# Substitutions in a nanobody against peptidase E

Target, bacterial peptidase E: MDRQIIAIGGGGFGRHPGTGIIEKYILQQSDKEKPNICFIPTATGDSDSYIVSYYTTLNKLNCKPTHLDFFKRTTDLEKLIKEQDVIFVGGGNTKSMLSVWKEWGLDTILKKAYMEGTIMSGVSAGAICWFEKGVTDSWVDKLNVMECLNFTRGNCCPHYDEEAERKPSLLKFINENLLSDCYAIDGGCAVHIKNDELYKAISFKNGKNTYLVRKENGKVNEVPLPRINIS

Starting nanobody, numbered sequentially rather than by an antibody scheme: QWQLVESGGGLVQAGGSLRLSCTASGFTFPISAMGWYRQTAGNEREWVALIFDSGRTIYADSVKGRFTISRDNAKNTVYLQMNSLKPEDTAVYYCTAIALIRPGLHEAYWGQGTPVTVSS

Predicted structure:
Amino acid sequence: MDRQIIAIGGGGFGRHPGTGIIEKYILQQSDKEKPNICFIPTATGDSDSYIVSYYTTLNKLNCKPTHLDFFKRTTDLEKLIKEQDVIFVGGGNTKSMLSVWKEWGLDTILKKAYMEGTIMSGVSAGAICWFEKGVTDSWVDKLNVMECLNFTRGNCCPHYDEEAERKPSLLKFINENLLSDCYAIDGGCAVHIKNDELYKAISFKNGKNTYLVRKENGKVNEVPLPRINIS
Amino acid sequence: QWQLVESGGGLVQAGGSLRLSCTASGFTFPISAMGWYRQTAGNEREWVALIFDSGRTIYADSVKGRFTISRDNAKNTVYLQMNSLKPEDTAVYYCTAIALIRPGLHEAYWGQGTPVTVSS
Repeated sequence: MDRQIIAIGGGGFGRHPGTGIIEKYILQQSDKEKPNICFIPTATGDSDSYIVSYYTTLNKLNCKPTHLDFFKRTTDLEKLIKEQDVIFVGGGNTKSMLSVWKEWGLDTILKKAYMEGTIMSGVSAGAICWFEKGVTDSWVDKLNVMECLNFTRGNCCPHYDEEAERKPSLLKFINENLLSDCYAIDGGCAVHIKNDELYKAISFKNGKNTYLVRKENGKVNEVPLPRINIS
Repeated sequence: QWQLVESGGGLVQAGGSLRLSCTASGFTFPISAMGWYRQTAGNEREWVALIFDSGRTIYADSVKGRFTISRDNAKNTVYLQMNSLKPEDTAVYYCTAIALIRPGLHEAYWGQGTPVTVSS
């Protein structure tokens, strides 16, 4: 089974409910006619408005949407996750989300599902969580490097063009060897990782890119990835 | 067989009021939230208001102070009182119910919609 991650730099139903372009791409990667998709909004503490935006958008698409709540009584997580074709993880506080997941063992359950072909996806916190490390503002009033779940090799910086501090911070982190090679993803863009390799870089918004940022010969270079435009 | 039945839509002049209602029946799971979303002629869909089983309510910024959501748990019915209506409130209004289909797992259900037209 192919192992797949779709990591989104910014956008989607949380920002633009009812649009559905990004979500449609994710759903199309499933071989099921009507995929089961589960939204995991832990990073916002299960924000009600985020959940409503999810259903508003996904109701128009050919799928069976559900969402997982951690702040009420919780079901058999392994059985629940095994039933899903696609996992979508929302943005928010990555550190808080991963702490809750680890306490409940969801990180291990998701890893097993990923290895068995369940499509992992997400935006912001839900983009970086799948990589070795990510660039996050989960604590204090600045960007930091955080260890993540290491489902796939490499590192991730979302919101690359959306926040003025993202690019200079990423360049600094790489120059200081706090990160190695990193996917820097503009808002409205995604990287699609298949079997630990970059399969596609996708732009859903004109003029937006994904970059590979890495240190070569002591110099940090930012190289735009060849992209596919979807609108 | 579950149902969400909306009523109360219609034509109203700007500045006027309407009261929508939605009754849920046939659900075998607890309903943790009920509310409304709307779809405009441009096929843009947006949520409007939700009320949770706790009584907590949320409103979209575009309707705060003008719309009020309430729930009658005995009748499993949600109401949307829409005051100070504007032409941009013109849409098909859909009832939604979020049901707790297993502990921790929720699924949304949608009605067929009731049209609201606000003339200028």

Every structure and binding outcome here is a computed prediction, not a measurement.

## Candidate 1: p.Glu107Arg/p.Ala108Leu

In the binder's CDR3 loop, Glu107 rests against target Thr66, and Ala108 against target Tyr55. Predicted engagement of the target by the double variant intensifies greatly, and it becomes the reference, the best design so far and the one that is built on.

Arg107 and Leu108 keep the same partners. In the framework, Tyr37 gains a hydrogen bond to target Thr56 and Glu44 meets target Lys60, while binder Pro103 and Trp110 lose contact with target Arg73 and Tyr55, respectively. Leucine may cover the tyrosine ring better, and the charge reversal may help, but this comparison cannot separate the two.

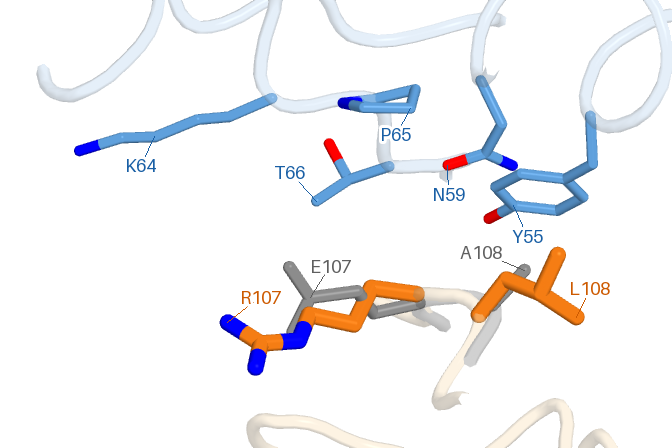
The p.Glu107Arg/p.Ala108Leu site near target Tyr55 and Thr66, with old side chains in gray, new ones in orange and target residues in blue. Each close-up shows one of several predicted models, with close polar atoms joined by dashes; the text counts only contacts that most of the models share.

## Candidate 2: p.Arg107Glu

Binder Arg107, which lies against target Thr66, returns to glutamate while Leu108 stays. With this substitution, binding to the target drops, per the model, so the reference stands.

Glu107 only grazes target Tyr55, Pro65 and Thr66. Arginine therefore makes a contribution of its own, perhaps through charge or reach, although no salt bridge explains it.

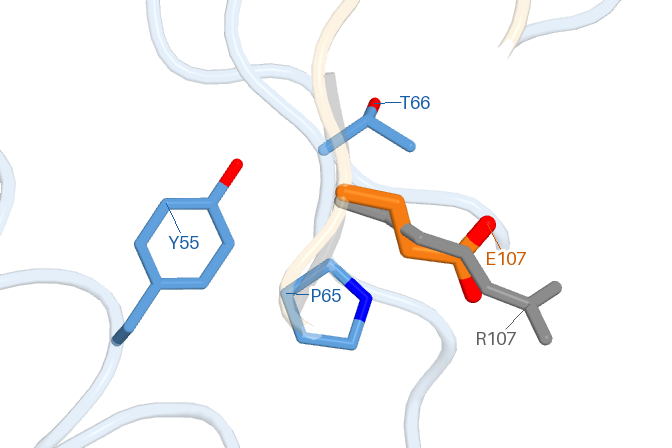
The p.Arg107Glu site with target Tyr55, Pro65 and Thr66.

## Candidate 3: p.Gly104Leu

Gly104 in CDR3 forms backbone-to-backbone hydrogen bonds with target Asp69 and Arg73. Following p.Gly104Leu, the complex shows severely impaired predicted binding, and glycine stays.

Leu104 touches target Leu68, Lys72, Arg73, Thr74 and Thr75, but keeps only the Asp69 hydrogen bond. Glycine probably lets the two backbones approach closely, in a geometry that a bulky side chain disturbs despite its added contacts.

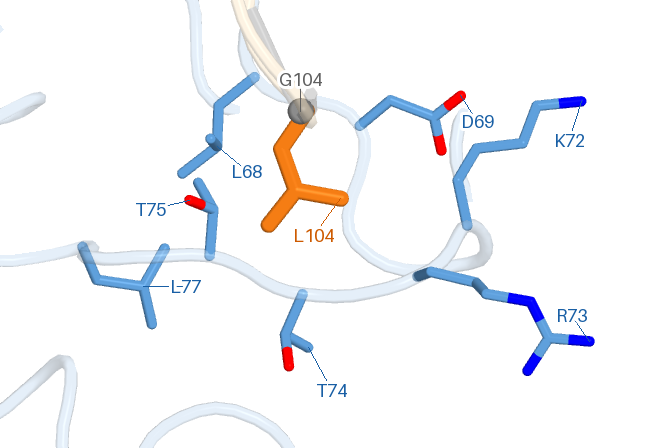
The p.Gly104Leu site with target Leu68, Asp69 and Lys72 through Thr75.

## Candidate 4: p.Leu108Ile

Binder Leu108 sits against target Tyr55. Modelled engagement by the isoleucine variant wanes, and leucine is retained.

Ile108 still meets Tyr55, so the contacts do not explain the loss. Isoleucine branches closer to the backbone, which may fit the ring or the loop less comfortably.

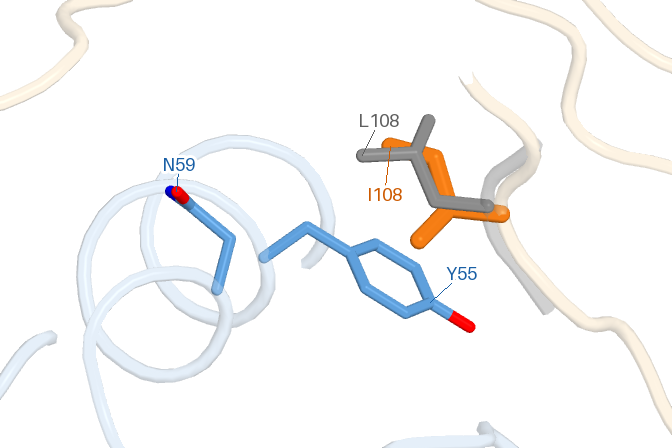
The p.Leu108Ile site with target Tyr55 and Asn59.

## Candidate 5: p.Asp53Ser

Asp53 in CDR2 forms a salt bridge with target Lys72. With serine in its place, predicted binding drops sharply, and the reference is unchanged.

Ser53 makes no lasting contact with the target. A short, neutral side chain cannot supply the lysine with a countercharge, which is the likely cause.

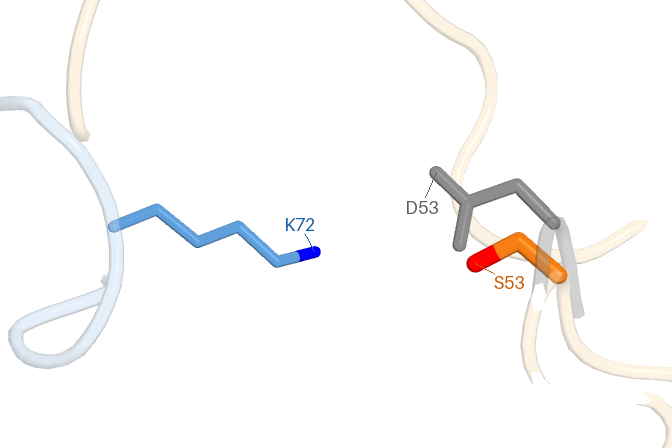
The p.Asp53Ser site with target Lys72.

## Candidate 6: p.Ile58Leu

Ile58 in CDR2 leans on Val52 in a target helix. Following p.Ile58Leu, the complex shows improved computed binding, and this candidate becomes the reference.

Leu58 lies against target Asp48 and Ser49 instead. Size and hydrophobicity hardly change, so the gain probably comes from shape: a branch farther from the backbone may settle better on this part of the helix.

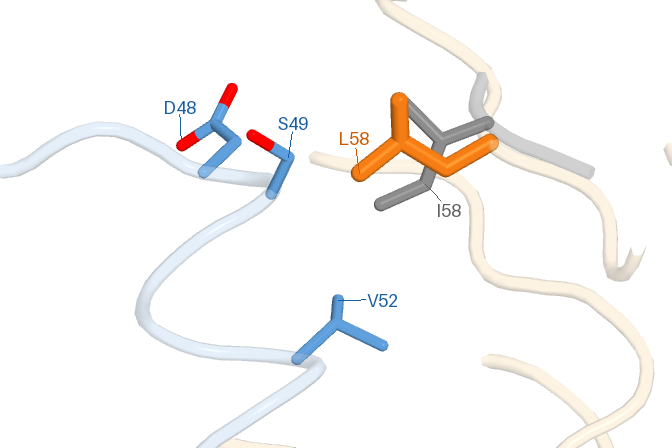
The p.Ile58Leu site with target Asp48, Ser49 and Val52.

## Candidate 7: p.Ile98Met

Ile98 in CDR3 is another partner of target Tyr55. Engagement by the methionine variant is predicted to wane, so isoleucine stays.

Met98 reaches target His67 as well as Tyr55, and binder Arg107 settles against target Thr66. However, binder Leu50 and Phe52 both lose target Val52, and the salt bridge from Asp53 to target Lys72 disappears. The longer side chain may shift the binder at the expense of CDR2.

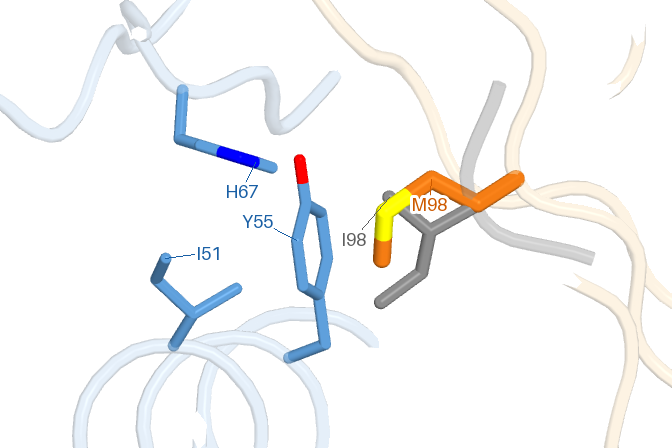
The p.Ile98Met site with target Ile51, Tyr55 and His67.

## Candidate 8: p.Leu58Gln

Binder Leu58 contacts target Asp48 and Ser49. With glutamine here, binding drops, according to the model, and leucine is kept.

Gln58 retains only Asp48. Although both target residues are polar, the position appears to reward a snug nonpolar shape over an amide that finds no hydrogen bond.

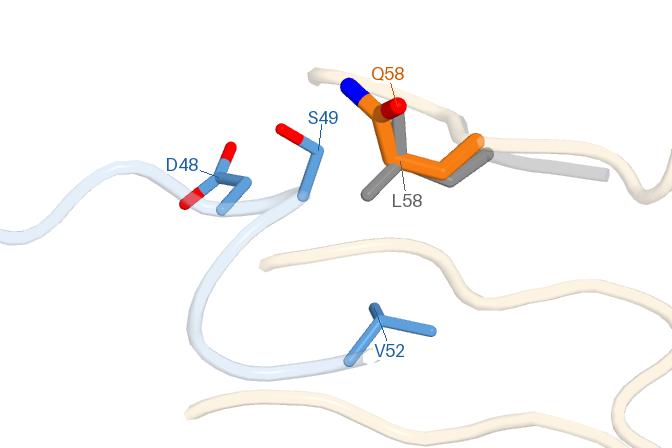
The p.Leu58Gln site with target Asp48, Ser49 and Val52.

## Candidate 9: p.His106Tyr

The backbone of binder His106 hydrogen-bonds to target Tyr55 and to the backbone of target His67. Its ring lies against His67 and Asp69 and hydrogen-bonds to the latter. Following p.His106Tyr, the complex shows impaired predicted binding, and histidine remains.

Tyr106 preserves the backbone bonds and the packing but loses the bond to Asp69. Target Lys72 trades its salt bridge with binder Asp53 for a hydrogen bond with binder Ser32. The larger ring may disturb this polar cluster, a cost apparently not offset by binder Arg102 moving away from the like charge of target Lys79.

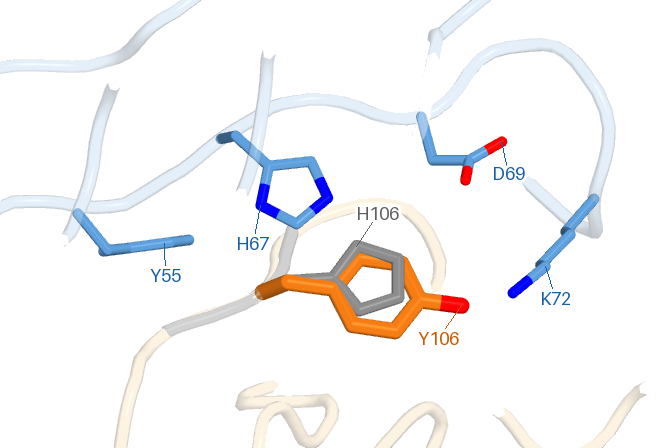
The p.His106Tyr site with target Tyr55, His67, Asp69 and Lys72.

## Candidate 10: p.Phe52Leu

Phe52 in CDR2 spans target Asp48 and Val52, about one helical turn apart. Computed engagement by the leucine variant wanes steeply, and the reference stands.

Leu52 touches only Asp48, although binder Arg107 picks up contact with target Thr66. The broad phenyl ring probably covers a stretch of helix that leucine cannot.

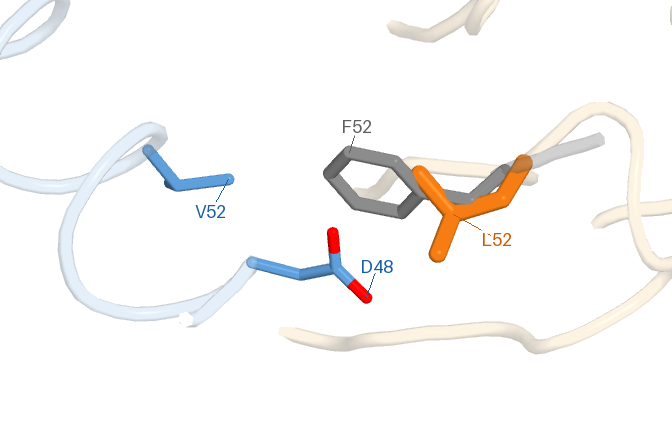
The p.Phe52Leu site with target Asp48 and Val52.

## Candidate 11: p.Pro103Gly

Pro103 in CDR3 rests on Thr75 in a target loop. With glycine substituted, binding rises, per the model, and this candidate is the new reference.

Gly103 only brushes target Leu68, Thr74, Thr75 and Leu80, and binder His106 loses its hydrogen bond to target Asp69, so that bond seems dispensable. These contacts do not account for the gain. Removing proline's ring may free the backbone to follow the target loop more easily.

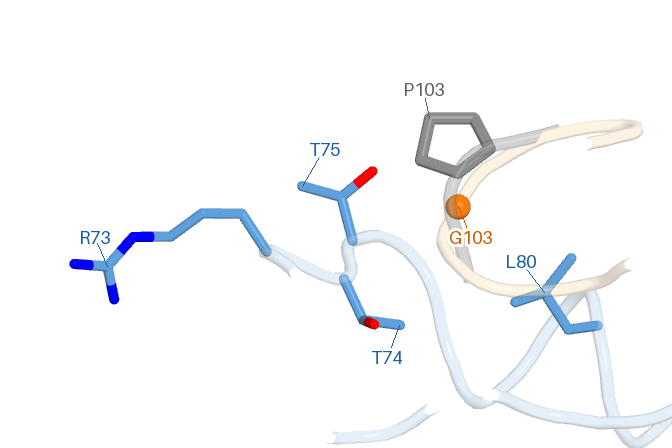
The p.Pro103Gly site with target Arg73, Thr74, Thr75 and Leu80.

## Candidate 12: p.Ser32Leu

Ser32 in CDR1 makes only glancing contact with target Lys72. Following p.Ser32Leu, the complex shows improved predicted binding, and Leu32 joins the reference.

Leucine lightly touches target His67, Asp69 and Lys72. It may fill spare room at the edge of the interface, but such faint contacts leave the reason uncertain.

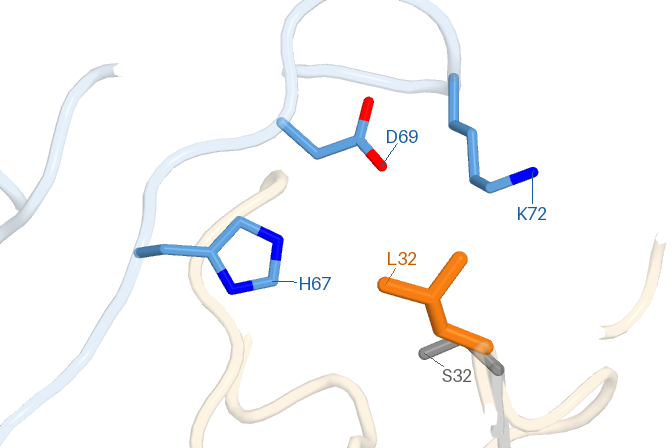
The p.Ser32Leu site with target His67, Asp69 and Lys72.

## Candidate 13: p.Arg107His

In the current reference, binder Arg107 merely skims target Tyr55, Pro65 and Thr66. Modelled engagement by the histidine variant wanes, so arginine stays.

His107 gains a hydrogen bond to the backbone of target Pro65, yet that is not enough. As with glutamate, the result suggests a preference for a long, positive side chain that direct contacts do not reveal.

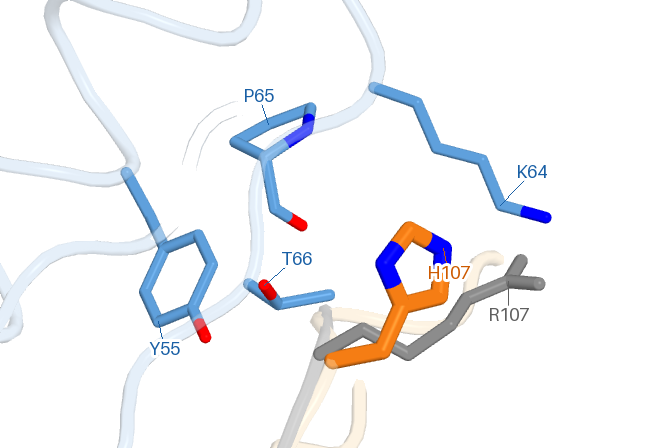
The p.Arg107His site with target Tyr55, Lys64, Pro65 and Thr66.

## Candidate 14: p.Phe52His

Binder Phe52, lying across target Asp48 and Val52, is exchanged for a smaller, more polar ring. Predicted binding to the target drops, and phenylalanine is retained.

Like leucine, His52 keeps Asp48 and loses Val52. Aromatic character alone seems insufficient, and the position probably needs enough nonpolar surface to reach the valine.

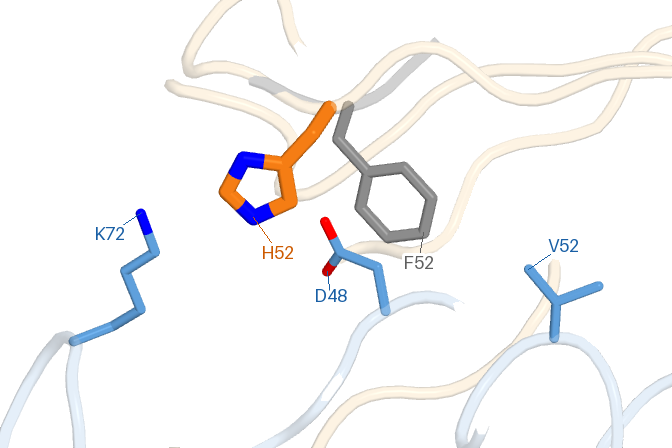
The p.Phe52His site with target Asp48, Val52 and Lys72.

## Candidate 15: p.Thr57Arg

Thr57 in CDR2 has no stable contact with the target. Following p.Thr57Arg, the complex shows essentially unchanged computed binding, and the substitution is not carried forward.

Arg57 finds no partner either. Although its neighbors in the chain reach the target, this side chain probably faces solvent, where added size and charge matter little.

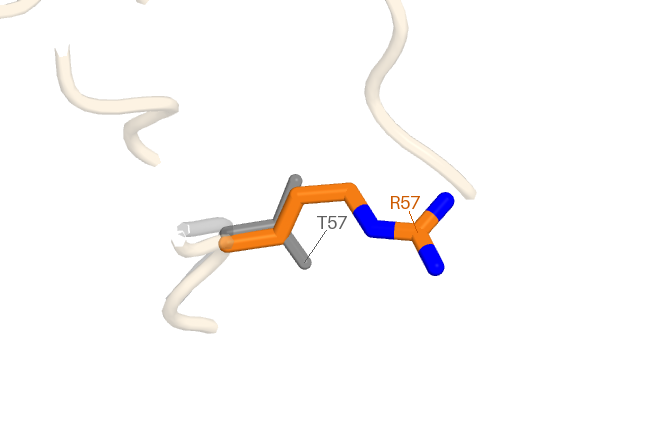
The p.Thr57Arg site, with no target residue near enough to be drawn.

## Candidate 16: p.Gly103Pro/p.Arg107Gln

Binder Gly103 now shares a backbone hydrogen bond with target Thr75, while Arg107 grazes target Tyr55, Pro65 and Thr66. Engagement by the double variant is predicted to wane, and neither substitution is kept.

Pro103 lacks that bond and only brushes target Arg73, Thr74, Thr75 and Leu80. Gln107 makes the same faint contacts as arginine. A stiffer loop and a lost positive charge would each fit the earlier results, but their effects cannot be separated here.

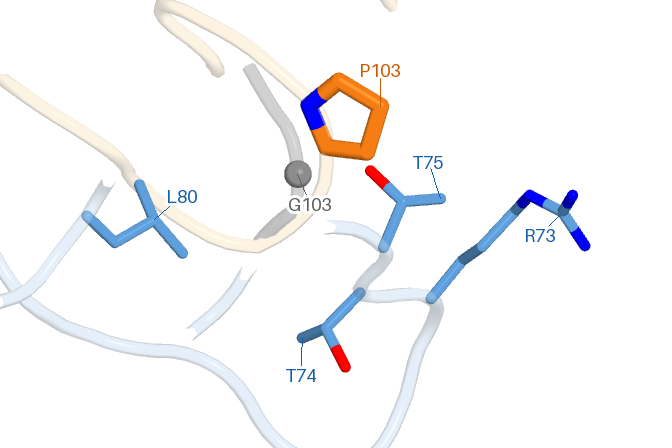
The p.Gly103Pro site with target Arg73, Thr74, Thr75 and Leu80.

## The resulting design

The best design overall is candidate 12, which carries p.Ser32Leu/p.Ile58Leu/p.Pro103Gly/p.Glu107Arg/p.Ala108Leu. Its predicted binding is far better than that of the starting nanobody, and its interface is modelled with confidence.

Final sequence: QWQLVESGGGLVQAGGSLRLSCTASGFTFPILAMGWYRQTAGNEREWVALIFDSGRTLYADSVKGRFTISRDNAKNTVYLQMNSLKPEDTAVYYCTAIALIRGGLHRLYWGQGTPVTVSS

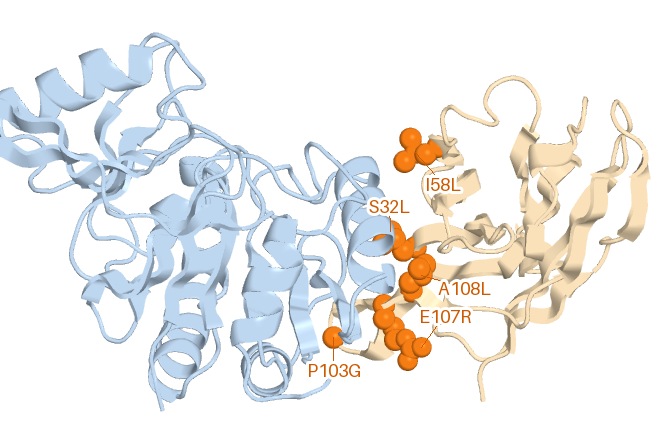
The whole final complex, with the target in pale blue, the binder in pale orange and side chains that differ from the start as orange spheres.

## What this target wants from a binder

On the target's helical surface, the predictions favor nonpolar side chains of particular shapes. Binder Phe52 spans target Asp48 and Val52, Leu58 covers target Asp48 and Ser49, and Ile98 and Leu108 meet target Tyr55. Binder Tyr37, Trp47, Leu50 and Trp110 also line this surface, though no candidate varies them.

Along the target strand and loop from Thr66 to Thr75, the models favor close backbone pairing through CDR3, with glycines at 103 and 104 and histidine at 106. They also prefer Arg107 and Leu32, for less evident reasons. Among the charge pairs, binder Asp53 opposite target Lys72 is strongly favored, while the salt bridges from Arg56 to target Asp48 and from Arg102 to target Glu83 remain untested.

The predictions weigh most heavily against bulk at binder position 104, loss of the acid at 53 and loss of the aromatic ring at 52. They also caution against judging a substitution by the contacts it adds, since Leu104, Met98 and His107 each gain an interaction yet lower predicted binding.